# Reading a nanobody interface on an SbsA Ig-like domain

The starting design is a nanobody that lies against strands and loops of its target, a bacterial SbsA Ig-like domain-containing protein, using its framework and all three CDR loops.

Target: MKTIYYAIFMLTVLNLTACIENDTQPPQVIQTTPKNGSTDVDPSLTKISVTFNESMKDGNWSWAYTTKNQFPEMTGQPTYSNNFTKNTLPVKLEANKTYEIWINSQTQTNFKDQAGNTAIPFKWVFKTK

Starting binder: EVQLVESGGGVVQPGGSLRLSCAASGSTFRFEQMAWYRQAPGKQRELVALIAIGIPAMSADSVKGRFTISRVNAKDTVYLQMNSLRPEDTALYYCYMQGTRGETVLHYWGQGTLVTVSS

All structures here are computed models, and every binding outcome is a prediction drawn from them rather than a measurement. Residues are numbered sequentially along each chain, not by an antibody scheme.

The binder's framework residues Tyr37 and Trp109 rest on target Pro26 and Ile120. CDR3 follows the target from Gln28 to Asn36, while CDR2 meets target Trp102, Gln106, Pro121 and Lys123. This design is the first running best.

## CDR2 and CDR3 along the target's strands

Round 1 combines I53T and E103D. Binder Ile53 hydrogen-bonds through its backbone to target Lys123. Binder Glu103 hydrogen-bonds to target Gln31, lies against Gln31 and Lys35, and pairs backbones with Thr32. Carrying both substitutions, the binder is predicted to bind like the running best, so neither is kept. Thr53 preserves the backbone bond, while the shorter Asp103 retains only the Lys35 contact, suggesting that glutamate's other contacts are dispensable.

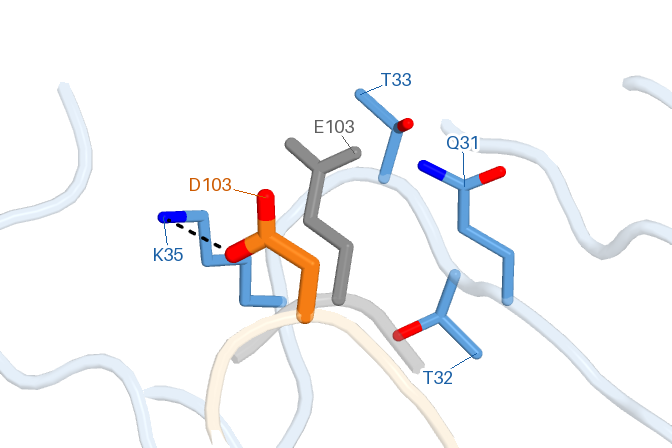
E103D beside target Gln31, Thr32, Thr33 and Lys35, with the old side chain gray, the new one orange and target residues blue. The close-ups each come from a single predicted structure, whose polar contacts are dashed; the description keeps to bonds found in a majority of the models.

Round 2 makes E103I, replacing the same glutamate beside target Gln31 and Lys35. The substitution likely disfavors complex formation, and strongly. No reliable pose emerges. Since aspartate is tolerated, this site near a lysine may prefer an acidic or polar group to a branched hydrocarbon.

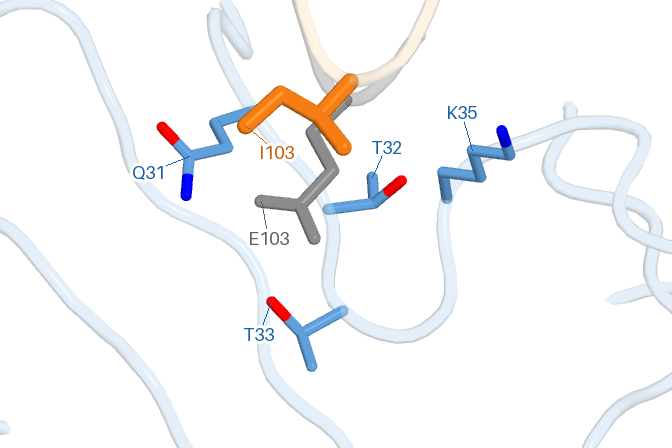
E103I beside target Gln31, Thr32, Thr33 and Lys35.

Round 3 makes G54F, at a binder glycine that only grazes target Lys123. Evaluated for its predicted effect on binding, the substitution is very unfavorable. The binder cannot be placed with confidence; perhaps the loop lacks room for a ring or needs a backbone shape that glycine allows.

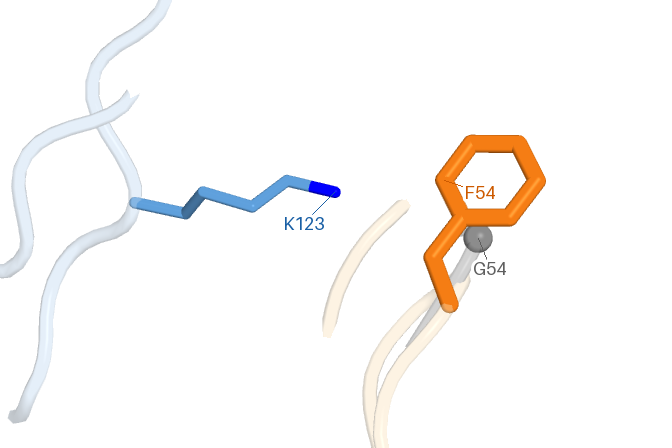
G54F beside target Lys123.

Round 4 pairs A52E with G54L. Binder Ala52 has no consistent target contact, and Gly54 brushes target Lys123. The expected effect on affinity is severely detrimental, and the pose is again uncertain. Crowding at position 54 would fit both replacements there, although the new charge at 52 may contribute.

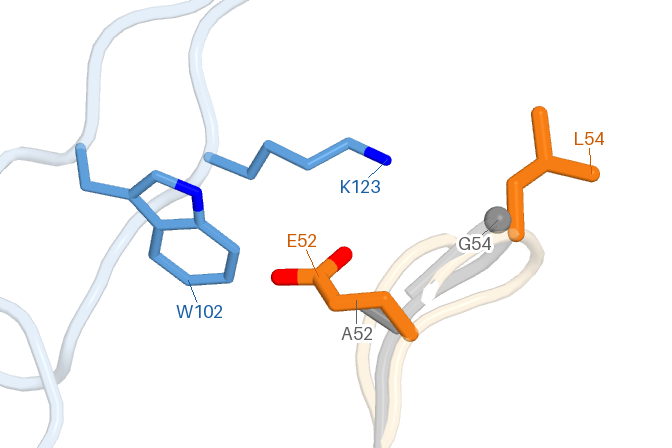
A52E and G54L, laid onto the earlier design's pose, near target Trp102 and Lys123.

Round 5 introduces Q98P and V105P. Both binder residues touch target Phe122, and Val105 also contacts target Val29 and Ile30, pairing backbones with the latter. With these substitutions, the binder's modelled hold loosens greatly. There is no trustworthy pose to inspect. Proline restricts the backbone and lacks an amide hydrogen, so either change could disturb how CDR3 lies along the strand.

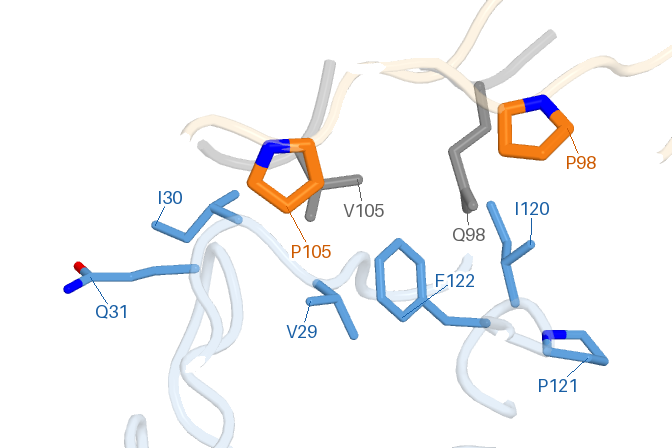
V105P and Q98P near target Val29, Ile30, Gln31 and Ile120 through Phe122.

Round 6, still on the starting design, combines I53T with T100Q. The backbone of binder Ile53 bonds to target Lys123, and binder Thr100 hydrogen-bonds to target Asn36. The binder ends up with better predicted binding and becomes the running best. Thr53 keeps its bond, and Gln100 bonds to Asn36 and additionally to that residue's backbone. Target Lys123 gains a salt bridge from binder Glu32 and a bond to its backbone from binder Gln33. These additions may help, but neither substitution is tested alone.

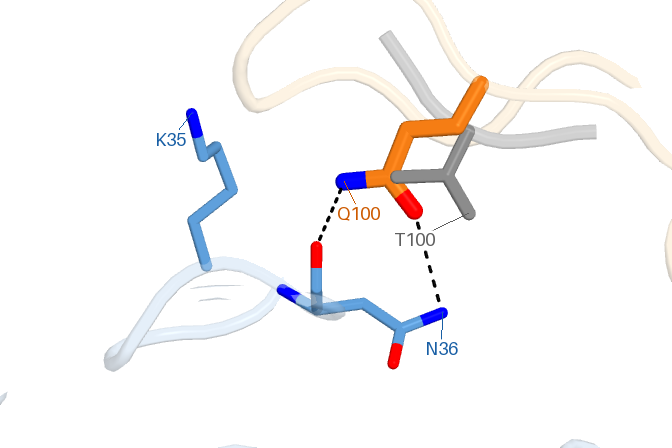
T100Q beside target Lys35 and Asn36.

## The patch around target Trp102

Round 7 makes M58T, where the binder's methionine lies against target Trp102 and Gln106. Carrying M58T, the binder is expected to bind like the running best, and methionine stays. Thr58 leaves Trp102 but touches and hydrogen-bonds to Gln106, which binder Leu47 now also reaches. The binder's Glu32 salt bridge disappears. Gains and losses plausibly cancel.

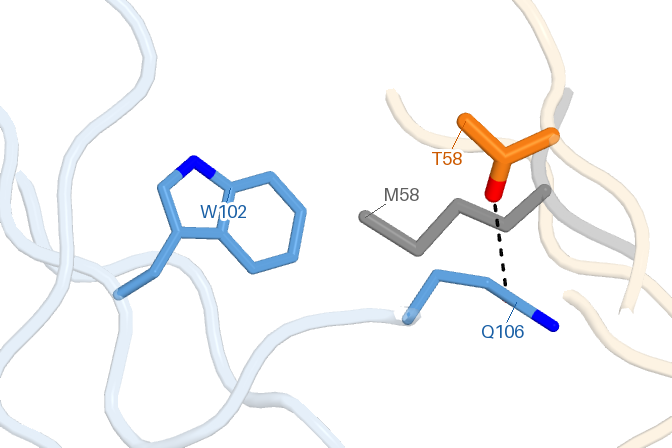
M58T beside target Trp102 and Gln106.

Round 8 makes L50W, at a binder leucine resting on target Pro121. The substitution likely disfavors complex formation by a wide margin and is dropped. Trp50 contacts target Trp102 instead, binder Met58 loses that ring, and binder Glu32 and Gln33 lose their links to target Lys123. The bulky indole seems to disrupt its neighbors' fit.

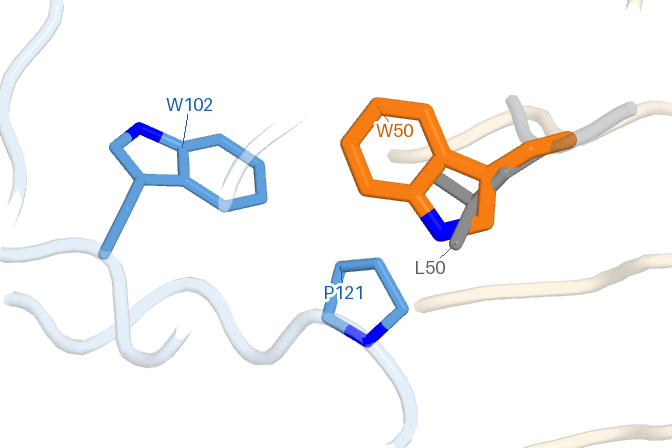
L50W beside target Trp102 and Pro121.

## Target Gln28 to Asn36, and the CDR2 backbone

Round 9 joins S59Q and V105F. Binder Ser59 bonds through its backbone to target Gln106, while binder Val105 sits against target Val29, Ile30 and Phe122. The computed call on binding is unfavorable, and the pair is discarded. Gln59 keeps its bond. Phe105 additionally reaches target Gln31, Thr32 and Asn36, but its backbone pairing with Ile30 is gone, as is the bond from binder Glu103 to Gln31. Broader contact may not repay lost strand pairing, though S59Q could share the blame.

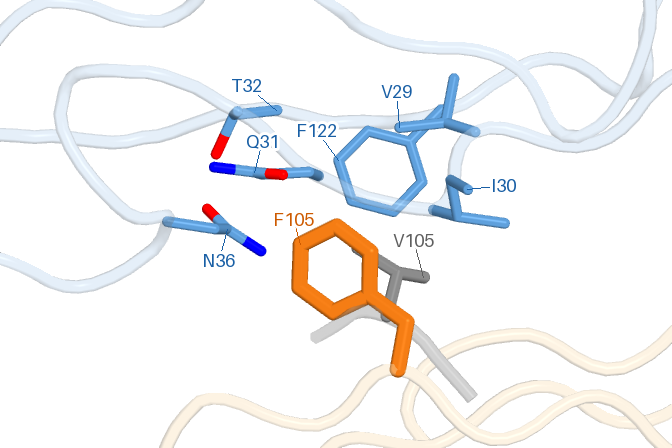
V105F among target Val29 through Thr32, Asn36 and Phe122.

Round 10 makes G102Q, at a binder glycine that skims target Lys35. No appreciable effect on affinity is expected, so glycine remains. Gln102 scarcely engages Lys35 either, which may explain the indifference. Binder Glu103 loses its bond to target Gln31 at no evident cost.

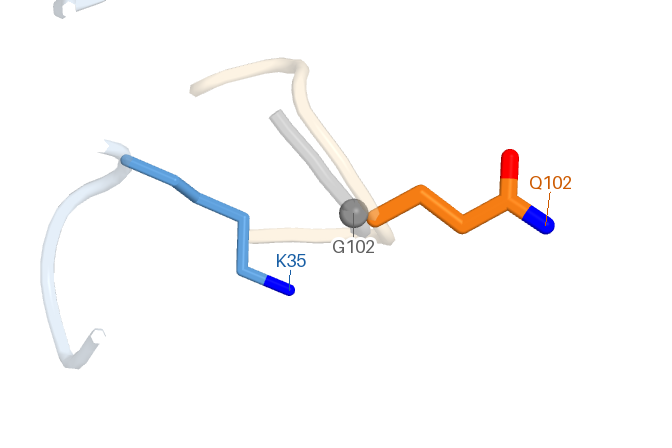
G102Q beside target Lys35.

Round 11 makes T53Q, where the binder's backbone bonds to target Lys123. With T53Q, the predicted hold is essentially unchanged, and threonine stays. The bond survives, presumably because it needs no particular side chain, while the binder's Glu32 salt bridge is lost.

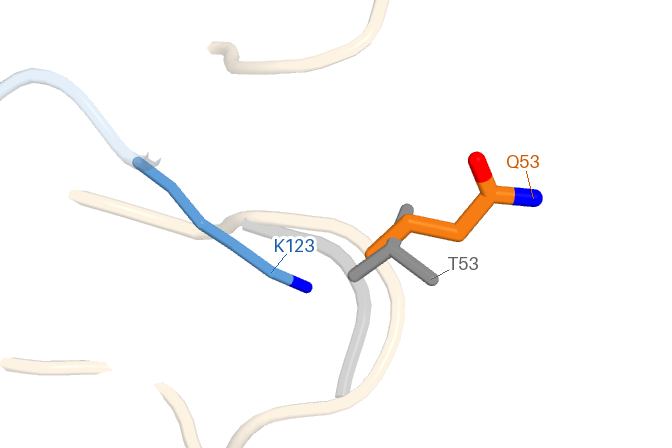
T53Q beside target Lys123.

Round 12 makes H107N. Binder His107 leans on target Gln28 and hydrogen-bonds to the backbone of Val29. This binder ends up binding better in the prediction and becomes the running best. Asn107 keeps both contacts, while the binder loses its Glu32 salt bridge and both bonds from Gln100 to target Asn36. The contacts do not explain the gain.

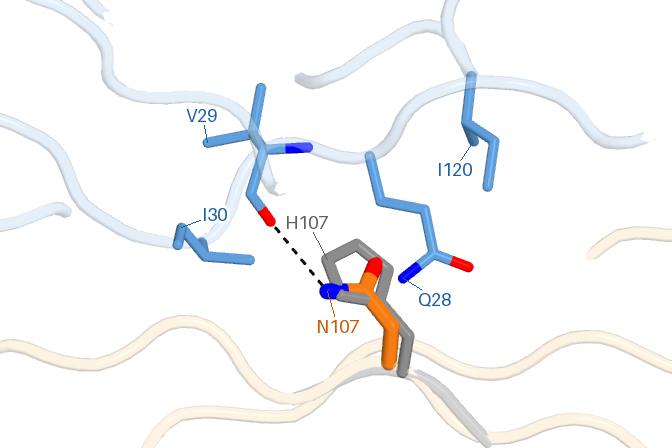
H107N near target Gln28, Val29, Ile30 and Ile120.

## CDR2 beside target Trp102 and Lys123

Round 13 combines T53V and M58I. Binder Thr53 makes the backbone bond to target Lys123, and binder Met58 touches target Trp102 and Gln106. Carrying both, the binder is predicted to match the running best, so neither is adopted. Val53 and Ile58 preserve those contacts, suggesting that they are adequate stand-ins.

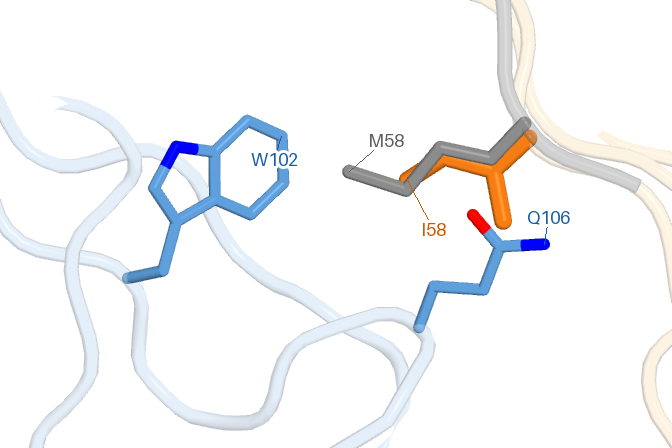
M58I beside target Trp102 and Gln106.

Round 14 makes T53W at that same backbone link to target Lys123. The substitution likely leaves complex formation unaffected and is not kept. The bond persists even with tryptophan, further suggesting that side-chain identity matters little here.

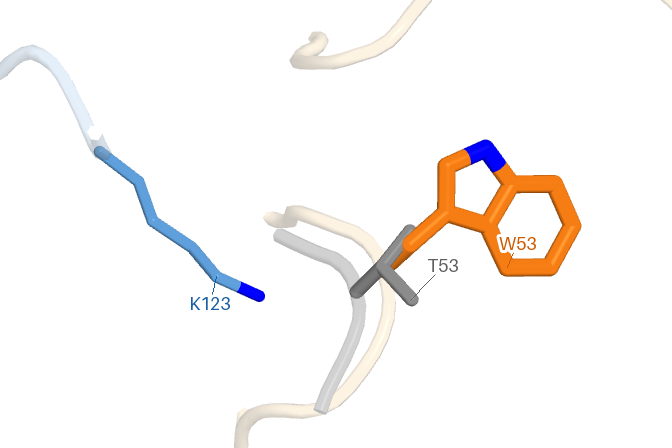
T53W beside target Lys123.

Round 15 makes I55S, where the binder's isoleucine lies against target Trp102. Its predicted effect on binding is favorable, and it joins the running best. Ser55 trades the Trp102 contact for a hydrogen bond to target Lys123, against which binder Ala52 now settles. A small hydroxyl-bearing side chain may let the loop fit more closely around the lysine.

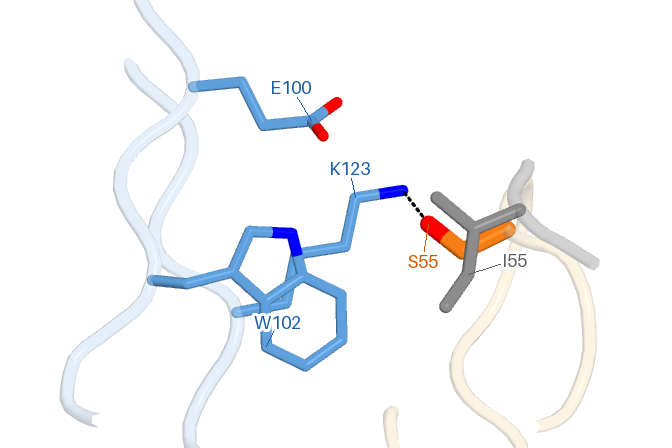
I55S near target Glu100, Trp102 and Lys123.

## The whole interface

The best design overall carries I53T, I55S, T100Q and H107N. Its interface is modelled with confidence, and it is predicted to bind far better than the start.

Final binder: EVQLVESGGGVVQPGGSLRLSCAASGSTFRFEQMAWYRQAPGKQRELVALIATGSPAMSADSVKGRFTISRVNAKDTVYLQMNSLRPEDTALYYCYMQGQRGETVLNYWGQGTLVTVSS

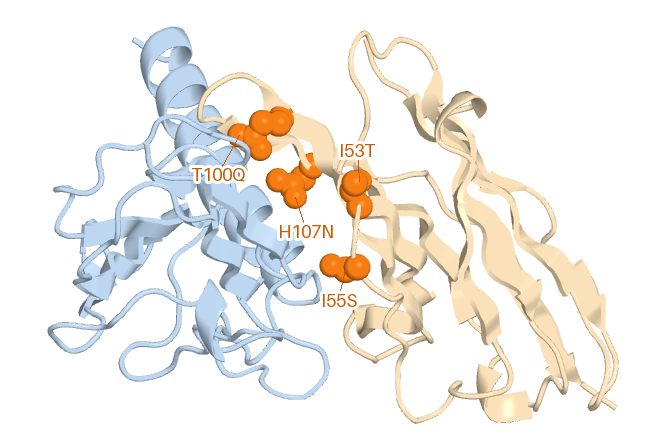
The final complex, with the target pale blue, the binder pale orange and side chains that differ from the start as orange spheres.

The predictions favor a binder that covers target Pro26 and Ile120 with aromatics: Tyr37 and Trp109 touch both, and Tyr96 touches Ile120. Binder Gln39, Gln44 and Arg45 add hydrogen bonds to target loops. None of these positions is varied, so their importance is inferred from contacts alone.

In CDR3, the predictions favor an acidic residue at 103, valine at 105 with its backbone paired to target Ile30, and asparagine over histidine at 107. Gln100 has no established benefit of its own. In CDR2, they favor leucine at 50, glycine at 54 and small, polar serine at 55. Position 53 tolerates varied side chains, and 58 accepts methionine, threonine or isoleucine.

The predictions argue against bulk at binder positions 50 and 54 and isoleucine at 103. Less certainly, because the evidence comes from paired substitutions, they also discourage prolines at 98 and 105 and a large ring at 105.